# Nanobody mutations against Mucorales pyruvate kinase

The nanobody covers a patch of Mucorales pyruvate kinase where strands, neighbouring loops and a helix present a mix of nonpolar and polar groups. All structures and binding effects described here are computed predictions, and none has been measured.

Target sequence: MSDENVNTLAEKYQSLRNVPGKIGGGNYDERVDSASGEKYQVMKALGDQLGLPGTPAADILSKLGKPDELTPTLDHSQASIQTMPGPAIPASGDGNANESSANQQSFYFVYNLVPKKHYLYFKIDPVNEKVITSDWHKSD

Starting nanobody sequence: EVQLVESGGGLVQPGRSLTLSCAASGFTVSGNFMGWYRQAPGKQRELVAAIAGSFTNYADSVKGRFTISRDNAKNSIYLQMNSLRPEDTALYYCAAYMENPRQLYWGQGTQVTVSS

Predicted complex (target, then binder):
């Protein structure tokens, strides 16, 4: 069941990804423009199934296609911190990722629902090419 | 110490090609996120091409025209820029991301000017 759900979800995602909605300059479409719409639900479910540590990054590409962004950092946290008055805390240095990845490099695949505000991300190990972690980012 | 040295920029006519090079020292390019960023006057610096592991990605504005590559033996990355347009005029930077501290490191940049 879960394997069929992943393939079905992936097909739905690829179809929904091509719907511009109001965000993409078209007419409003609840499936893609709603923060709780079908595109969100499909992406969240795919993230839950594909986002397990150790998942090959190639599987993410096979199911979701090329990411909207391939980036070393998630923009919004870094940009906000870097513009603070006084010494910027380079991500405070205290995050949990620092301790577990002190000698490990990483980068992100990002799949947007709403660019910069609502997106699914996968943190990838560039050496082993596997998922380190995945989550849904939502800013208000 | 981490160093990135870009080269290969210049003045070219629209429709022509250039190849940018970035020689890295102090780390290995194969183990890190590497990218080409550009900054035009009055605009924010933007990522145009990225390579990490076996994966590459491109900004929509350059997709199909620019190709990033990596040569591990020379510890370098390259940006092949084809079909250049005036809008590609910018200072181009090589960048590497390091996790400790979590920071992008930049080169000095190489100027690309596309003009008739």
């Amino acid at each position: 069941m879960s394997d069929e759900n992943v393939n079905t979800l992936a097909e739905k995602y690829q179809s929904l990804r091509n719907v511009p909605g109001k965000i993409g300059g078209g007419n409003y479409d609840e499936r893609v423009d709603s923060a709780s719409g079908e595109k969100y639900q499909v992406m969240k479910a795919l993230g839950d199934q594909l986002g397990l540590p150790g998942t090959p990054a190639a599987d993410i590409l096979s199911k979701l296609g090329k990411p909207d962004e391939l980036t070393p950092t998630l923009d919004h946290s870094q940009a906000s911190i870097q513009t603070m008055p006084g010494p910027a805390i380079p991500a405070s240095g205290d995050g949990n990722a620092n301790e577990s990845s002190a000698n490990q490099q990483s980068f992100y695949f990002v799949y947007n629902l709403v660019p910069k505000k609502h997106y699914l991300y996968f943190k990838i190990d560039p050496v082993n090419e596997k998922v380190i972690t995945s989550d849904w980012h939502k800013s208000d | 110490e981490v160093q990135l040295v870009e080269s290969g920029g210049g003045l070219v006519q629209p429709g022509r090609s250039l190849t940018l090079s970035c020689a890295a020292s102090g780390f290995t390019v194969s183990g890190n996120f590497m990218g080409w960023y550009r900054q035009a006057p009055g605009k924010q610096r933007e990522l145009v091409a990225a390579i990490a592991g076996s994966f590459t990605n491109y900004a929509d504005s350059v997709k199909g025209r620019f190709t990033i590559s990596r040569d591990n033996a020379k510890n370098s990355i390259y940006l092949q820029m084809n079909s250049l347009r005036p809008e590609d005029t910018a200072l181009y930077y090589c960048a590497a991301y390091m996790e400790n501290p979590r920071q992008l490191y930049w080169g000095q940049g190489t100027q690309v000017t596309v003009s008739s």

Numbering runs sequentially along each chain, not by an antibody scheme, and residues belong to the binder unless marked as the target's. Each candidate is built on and compared with the template, the best design so far.

## G53A and Q103R

Together, G53A and Q103R are predicted to be helpful. In CDR2, G53 only grazes target P126 and E129, whereas alanine packs against both and against target F107, suggesting that its methyl group fills a small gap. Position 103 in CDR3 has no stable contact before or after.

The binder shifts: G31 and F33 gain backbone hydrogen bonds to target Q105, and N57 bonds to the backbone of target P67, while binder E99 loses its bonds to target Q105 and S106. Neither mutation is tested alone, and both enter the template.

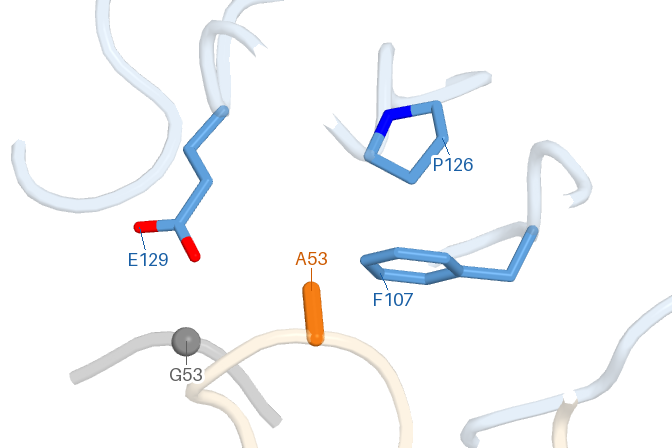
G53A beside target F107, P126 and E129, with the old side chain gray, the new one orange and target residues blue. Dashes in these pictures mark polar contacts in a single prediction; a bond that most other predictions lack is treated as absent in the text.

## F55K

F55K is predicted to be very harmful. In CDR2, F55 lies against target A57, L61, F107, F109 and E129. The lysine variant has no reliable pose, plausibly because a charged, flexible chain cannot replace a ring on this mostly nonpolar surface.

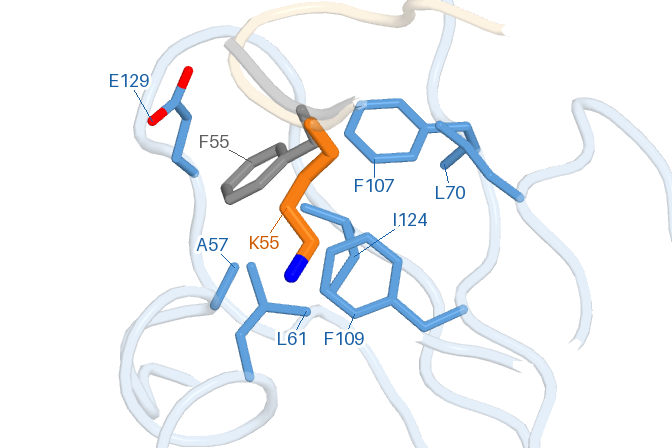
F55K overlaid on the template's pose, near target A57, L61, F107, F109 and E129.

## A53F

A53F is predicted to be strongly harmful. Alanine fits against target F107, P126 and E129, but with phenylalanine the binder cannot be placed confidently. The ring probably needs more room than the site offers.

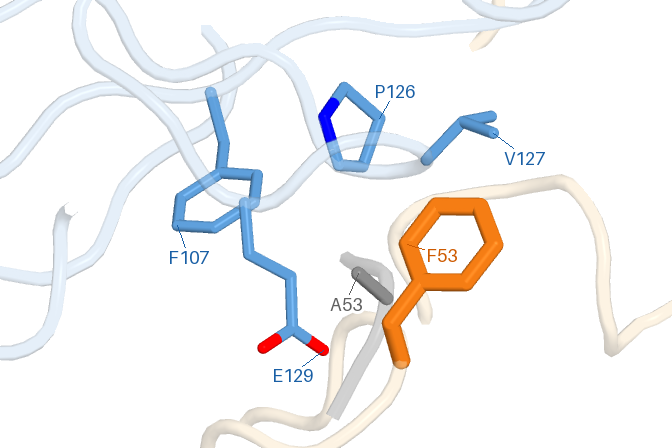
A53F with target F107, P126, V127 and E129.

## S54P and R103N

Combining S54P with R103N is predicted to be very harmful. S54 in CDR2 hydrogen-bonds to target E129 through both backbone and side chain, while R103 has no steady partner. No dependable pose emerges. Proline lacks both the hydroxyl and the backbone NH, a likely cause, though the two mutations are not separated.

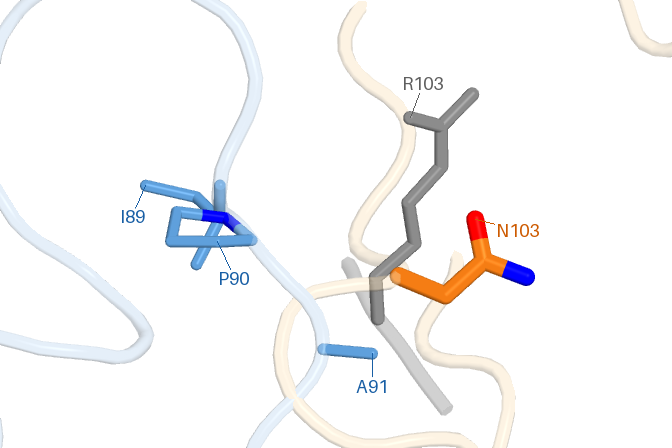
R103N overlaid on the template's pose, near target I89, P90 and A91.

## S54Q

On its own, S54Q is predicted to be highly harmful. Glutamine keeps both hydrogen bonds to target E129 and adds packing there, and binder Y105 gains contact with target M84. These contacts do not explain the decline.

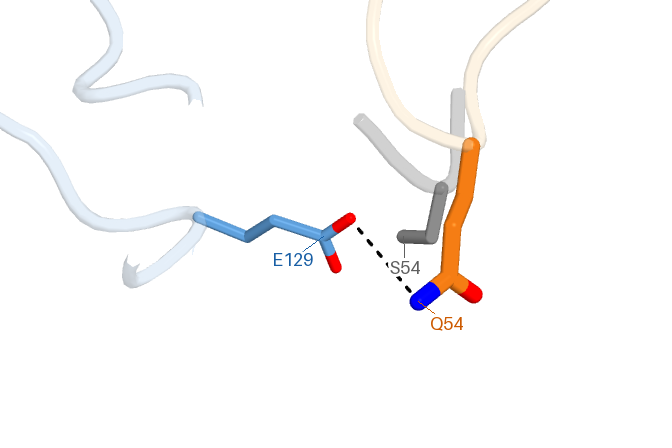
S54Q beside target E129.

## Y58I and R102P

The candidate carrying Y58I and R102P is predicted to be harmful. In CDR2, position 58 loses a faint contact with target K66. In CDR3, R102 gives up packing on target G95 and a salt bridge to target E99, and proline merely brushes target P90 and A91. The binder moves, breaking the bond from G31 to target Q105. The lost charge pair may matter, but either mutation could contribute.

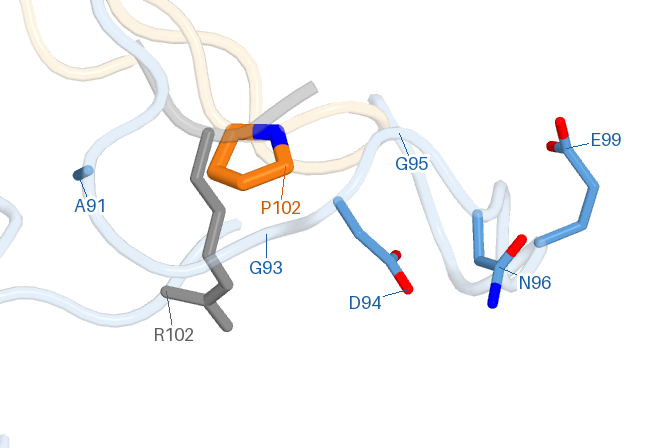
R102P near target A91, G95 and E99.

## A53W

A53W is predicted to be very harmful. Tryptophan retains packing on target F107 and P126 but not on target E129. The pose changes, costing the backbone bonds from G31 and F33 to target Q105 and from S54 to target E129. The bulky ring appears to push the binder out of alignment.

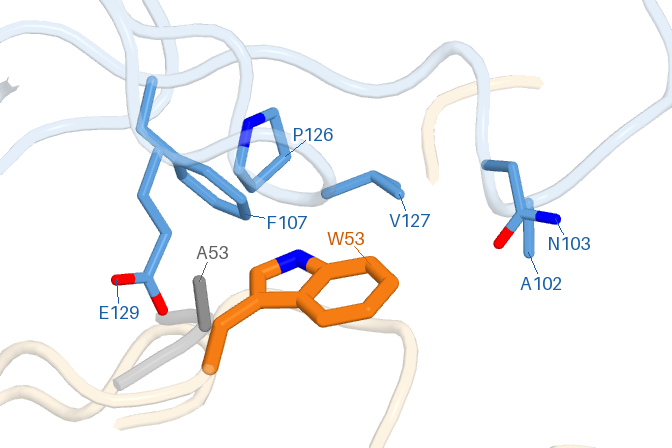
A53W with target F107, P126, V127 and E129.

## A53R

The A53R mutation is predicted to be severely harmful. Alanine's fit against target F107, P126 and E129 gives way to an uncertain pose. Any attraction to the target's glutamate seemingly fails to offset arginine's size.

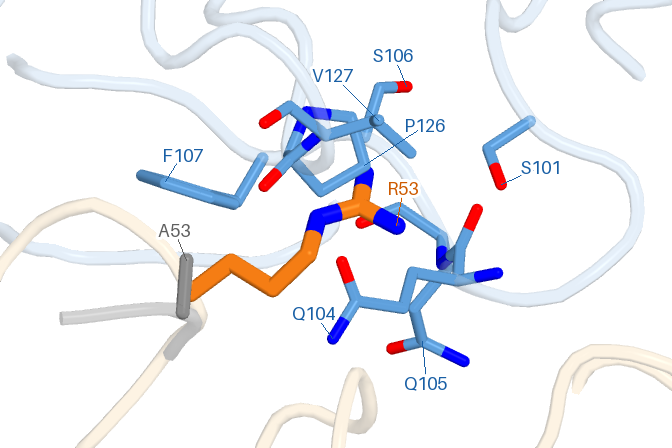
A53R overlaid on the template's pose, near target Q105, F107 and P126.

## Y97N and R102Y

As a pair, Y97N and R102Y are predicted to be very harmful. In CDR3, Y97 rests on target P72 and T73 and makes a backbone bond to target Q105; asparagine keeps only the proline contact. Y102 reaches target T73 but cannot form arginine's salt bridge. The binder shifts, and G31 and F33 also lose their bonds to target Q105, which may explain much of the damage.

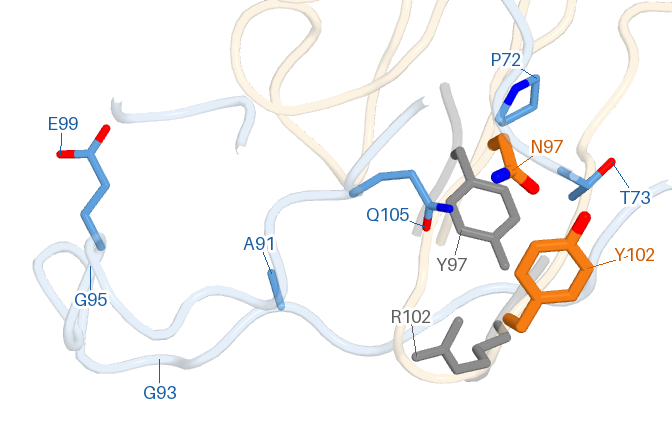
Y97N and R102Y with target P72, T73, G95, E99 and Q105.

## A53G and L104F

A53G with L104F is predicted to be harmful. Glycine leaves only light contact with target F107 and E129. In CDR3, L104 skims target Q82 and T83, whereas phenylalanine packs on target P72. Q44 and N57 also gain packing, on target Q82 and K66 respectively. Losing the methyl group may outweigh these gains, although L104F could carry its own cost.

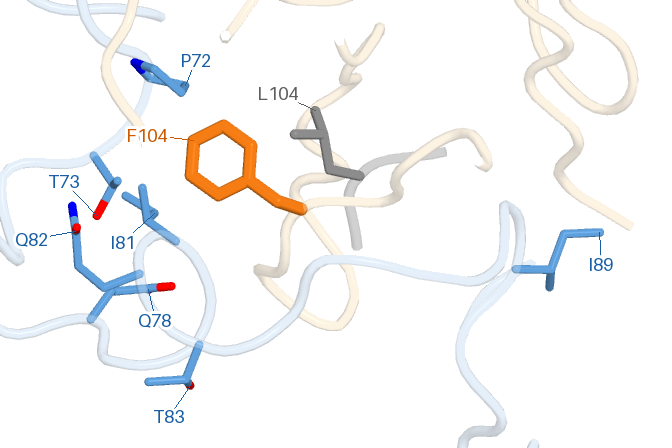
L104F near target P72, I81, Q82 and T83.

## F33W

F33W is predicted to be helpful. This CDR1 position keeps its packing on target L70, T71 and P72 and its backbone bond to target Q105. Tryptophan adds a hydrogen bond to the backbone of target L70, which phenylalanine's ring cannot donate. A50 also gains packing on target L70, and binder E99 no longer sits close to the like-charged target E99. An aromatic ring with an NH donor seems well suited here, and W33 joins A53 and R103 in the template.

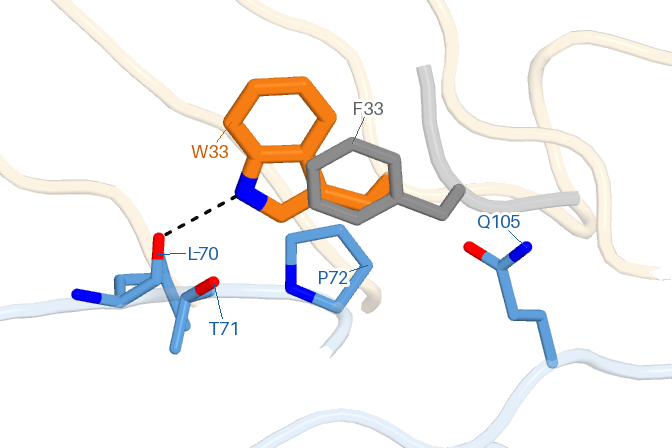
F33W with target L70, T71, P72 and Q105.

## A53L

A53L is predicted to be strongly harmful. Like alanine, leucine touches target F107, P126 and E129, but the binder moves and S54 loses its backbone bond to target E129. Even a medium-sized nonpolar side chain appears too large.

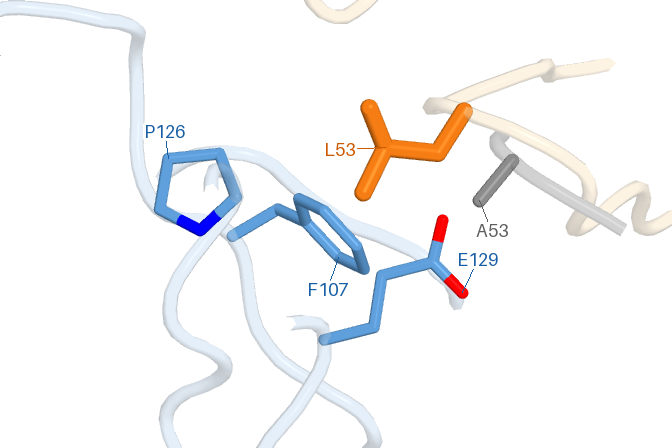
A53L with target F107, P126 and E129.

## F55W and T56S

Making F55W and T56S together is predicted to be harmful. Tryptophan keeps phenylalanine's partners, adds target A58 and hydrogen-bonds to target E129. Next door, serine loses threonine's backbone bond to target K66. The pose shifts, separating A50 from target L70 and ending N57's packing on target P67. The larger ring may displace CDR2, but T56S could also be responsible.

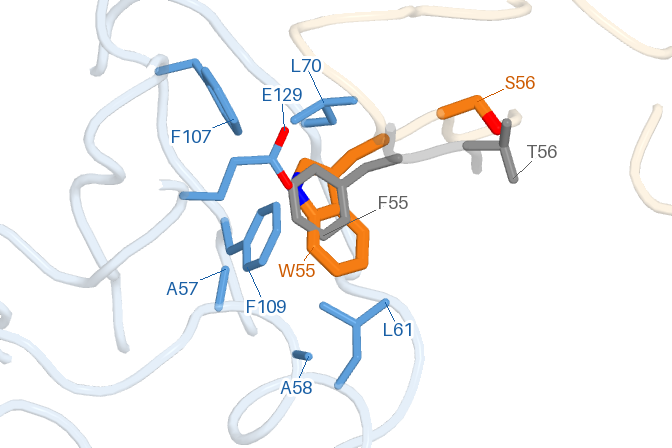
F55W and T56S near target A57, A58, L61, L70, F107 and E129.

## F55Y

F55Y is predicted to be harmful. Tyrosine preserves the ring's contacts and adds a hydrogen bond to target E129. However, the binder shifts, and that glutamate loses its packing with A53 and its bond to the S54 backbone, while N57 stops packing on target P67. Accommodating the hydroxyl apparently costs more than the new bond returns.

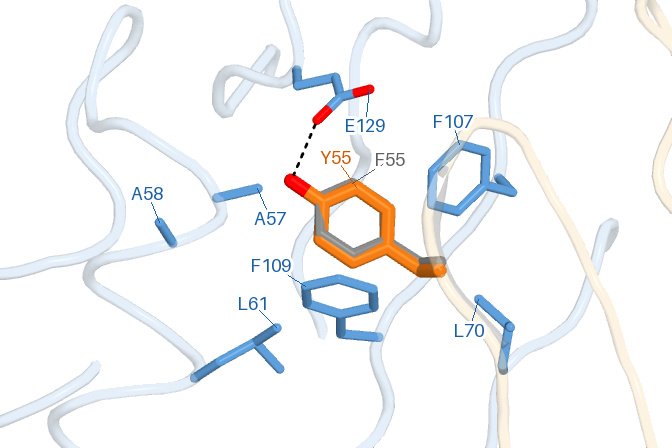
F55Y with target A57, L61, F107, F109 and E129.

## N100Y and L104M

N100Y plus L104M is predicted to be harmless, leaving the design about level with the template. In CDR3, position 100 has no lasting contact either way. Methionine, like leucine, only grazes target I81, and it also brushes target P72. Such peripheral positions may tolerate change even though the pose shifts. Neither mutation is carried forward.

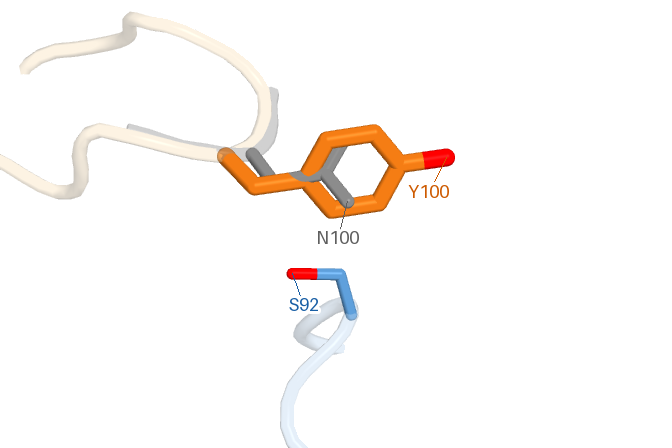
N100Y near target S92, with the template overlaid on the new pose.

## A52W and S54N

The combination of A52W and S54N is predicted to be very harmful. In the template's CDR2, A52 sits against target F107 and S54 bonds twice to target E129. The variant yields no trustworthy pose. Crowding is plausible, since both side chains grow, but neither can be singled out.

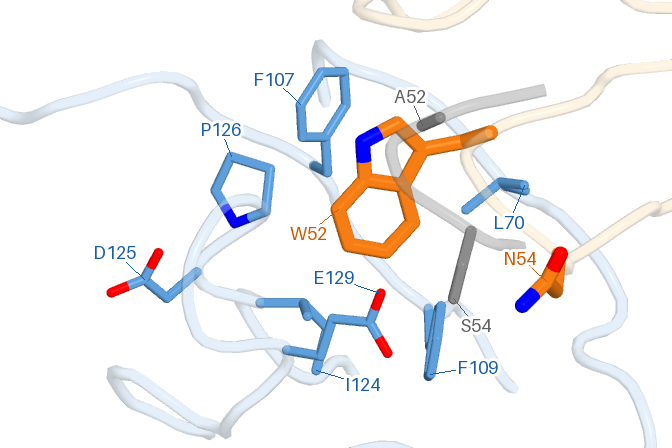
A52W and S54N near target L70, F107, P126 and E129.

## W33F and Y97L

W33F with Y97L is predicted to be highly harmful. Phenylalanine forfeits the hydrogen bond to target L70. Leucine keeps the contact with target P72 and the backbone bond to target Q105, but packs on that glutamine in place of target T73. G31 loses its bond to target Q105 and A53 its packing on target F107, although R102 gains a bond to the backbone of target S106. The drop exceeds the earlier gain from F33W, suggesting that Y97L contributes.

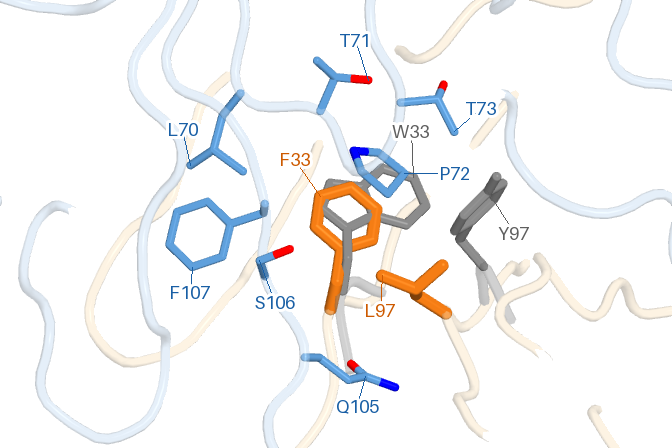
W33F and Y97L with target L70, P72, T73, Q105 and F107.

## The design with F33W, G53A and Q103R

The best design overall carries F33W, G53A and Q103R. It is predicted to be far better than the starting nanobody, and its interface is modelled with confidence.

Final sequence: EVQLVESGGGLVQPGRSLTLSCAASGFTVSGNWMGWYRQAPGKQRELVAAIAASFTNYADSVKGRFTISRDNAKNSIYLQMNSLRPEDTALYYCAAYMENPRRLYWGQGTQVTVSS

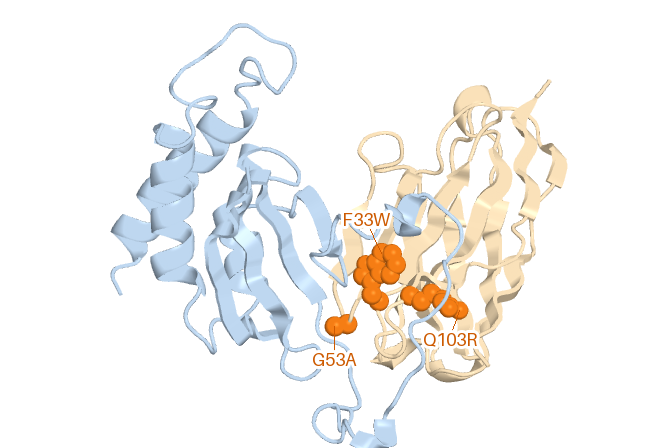
The final complex, with the target pale blue, the binder pale orange and the side chains from F33W, G53A and Q103R as orange spheres.

## What this target wants from a binder

The predictions favor a closely fitted CDR2: alanines at 52 and 53 against target F107, serine at 54 bonding to target E129, and phenylalanine at 55 on the nonpolar patch around target L61 and F109. T56 and N57 add hydrogen bonds to target K66 and P67. Around target P72, they favor tryptophan at 33, which both packs and donates a hydrogen bond, and retaining tyrosine at 97. These two residues and G31 hold target Q105 through backbone bonds.

The predictions argue against anything larger than alanine at 53, replacing S54, or adding charge or bulk at 55. Keeping R102 looks prudent, although it is only changed alongside other mutations. An extra contact is generally not favored when it displaces the backbone hydrogen bonds around it.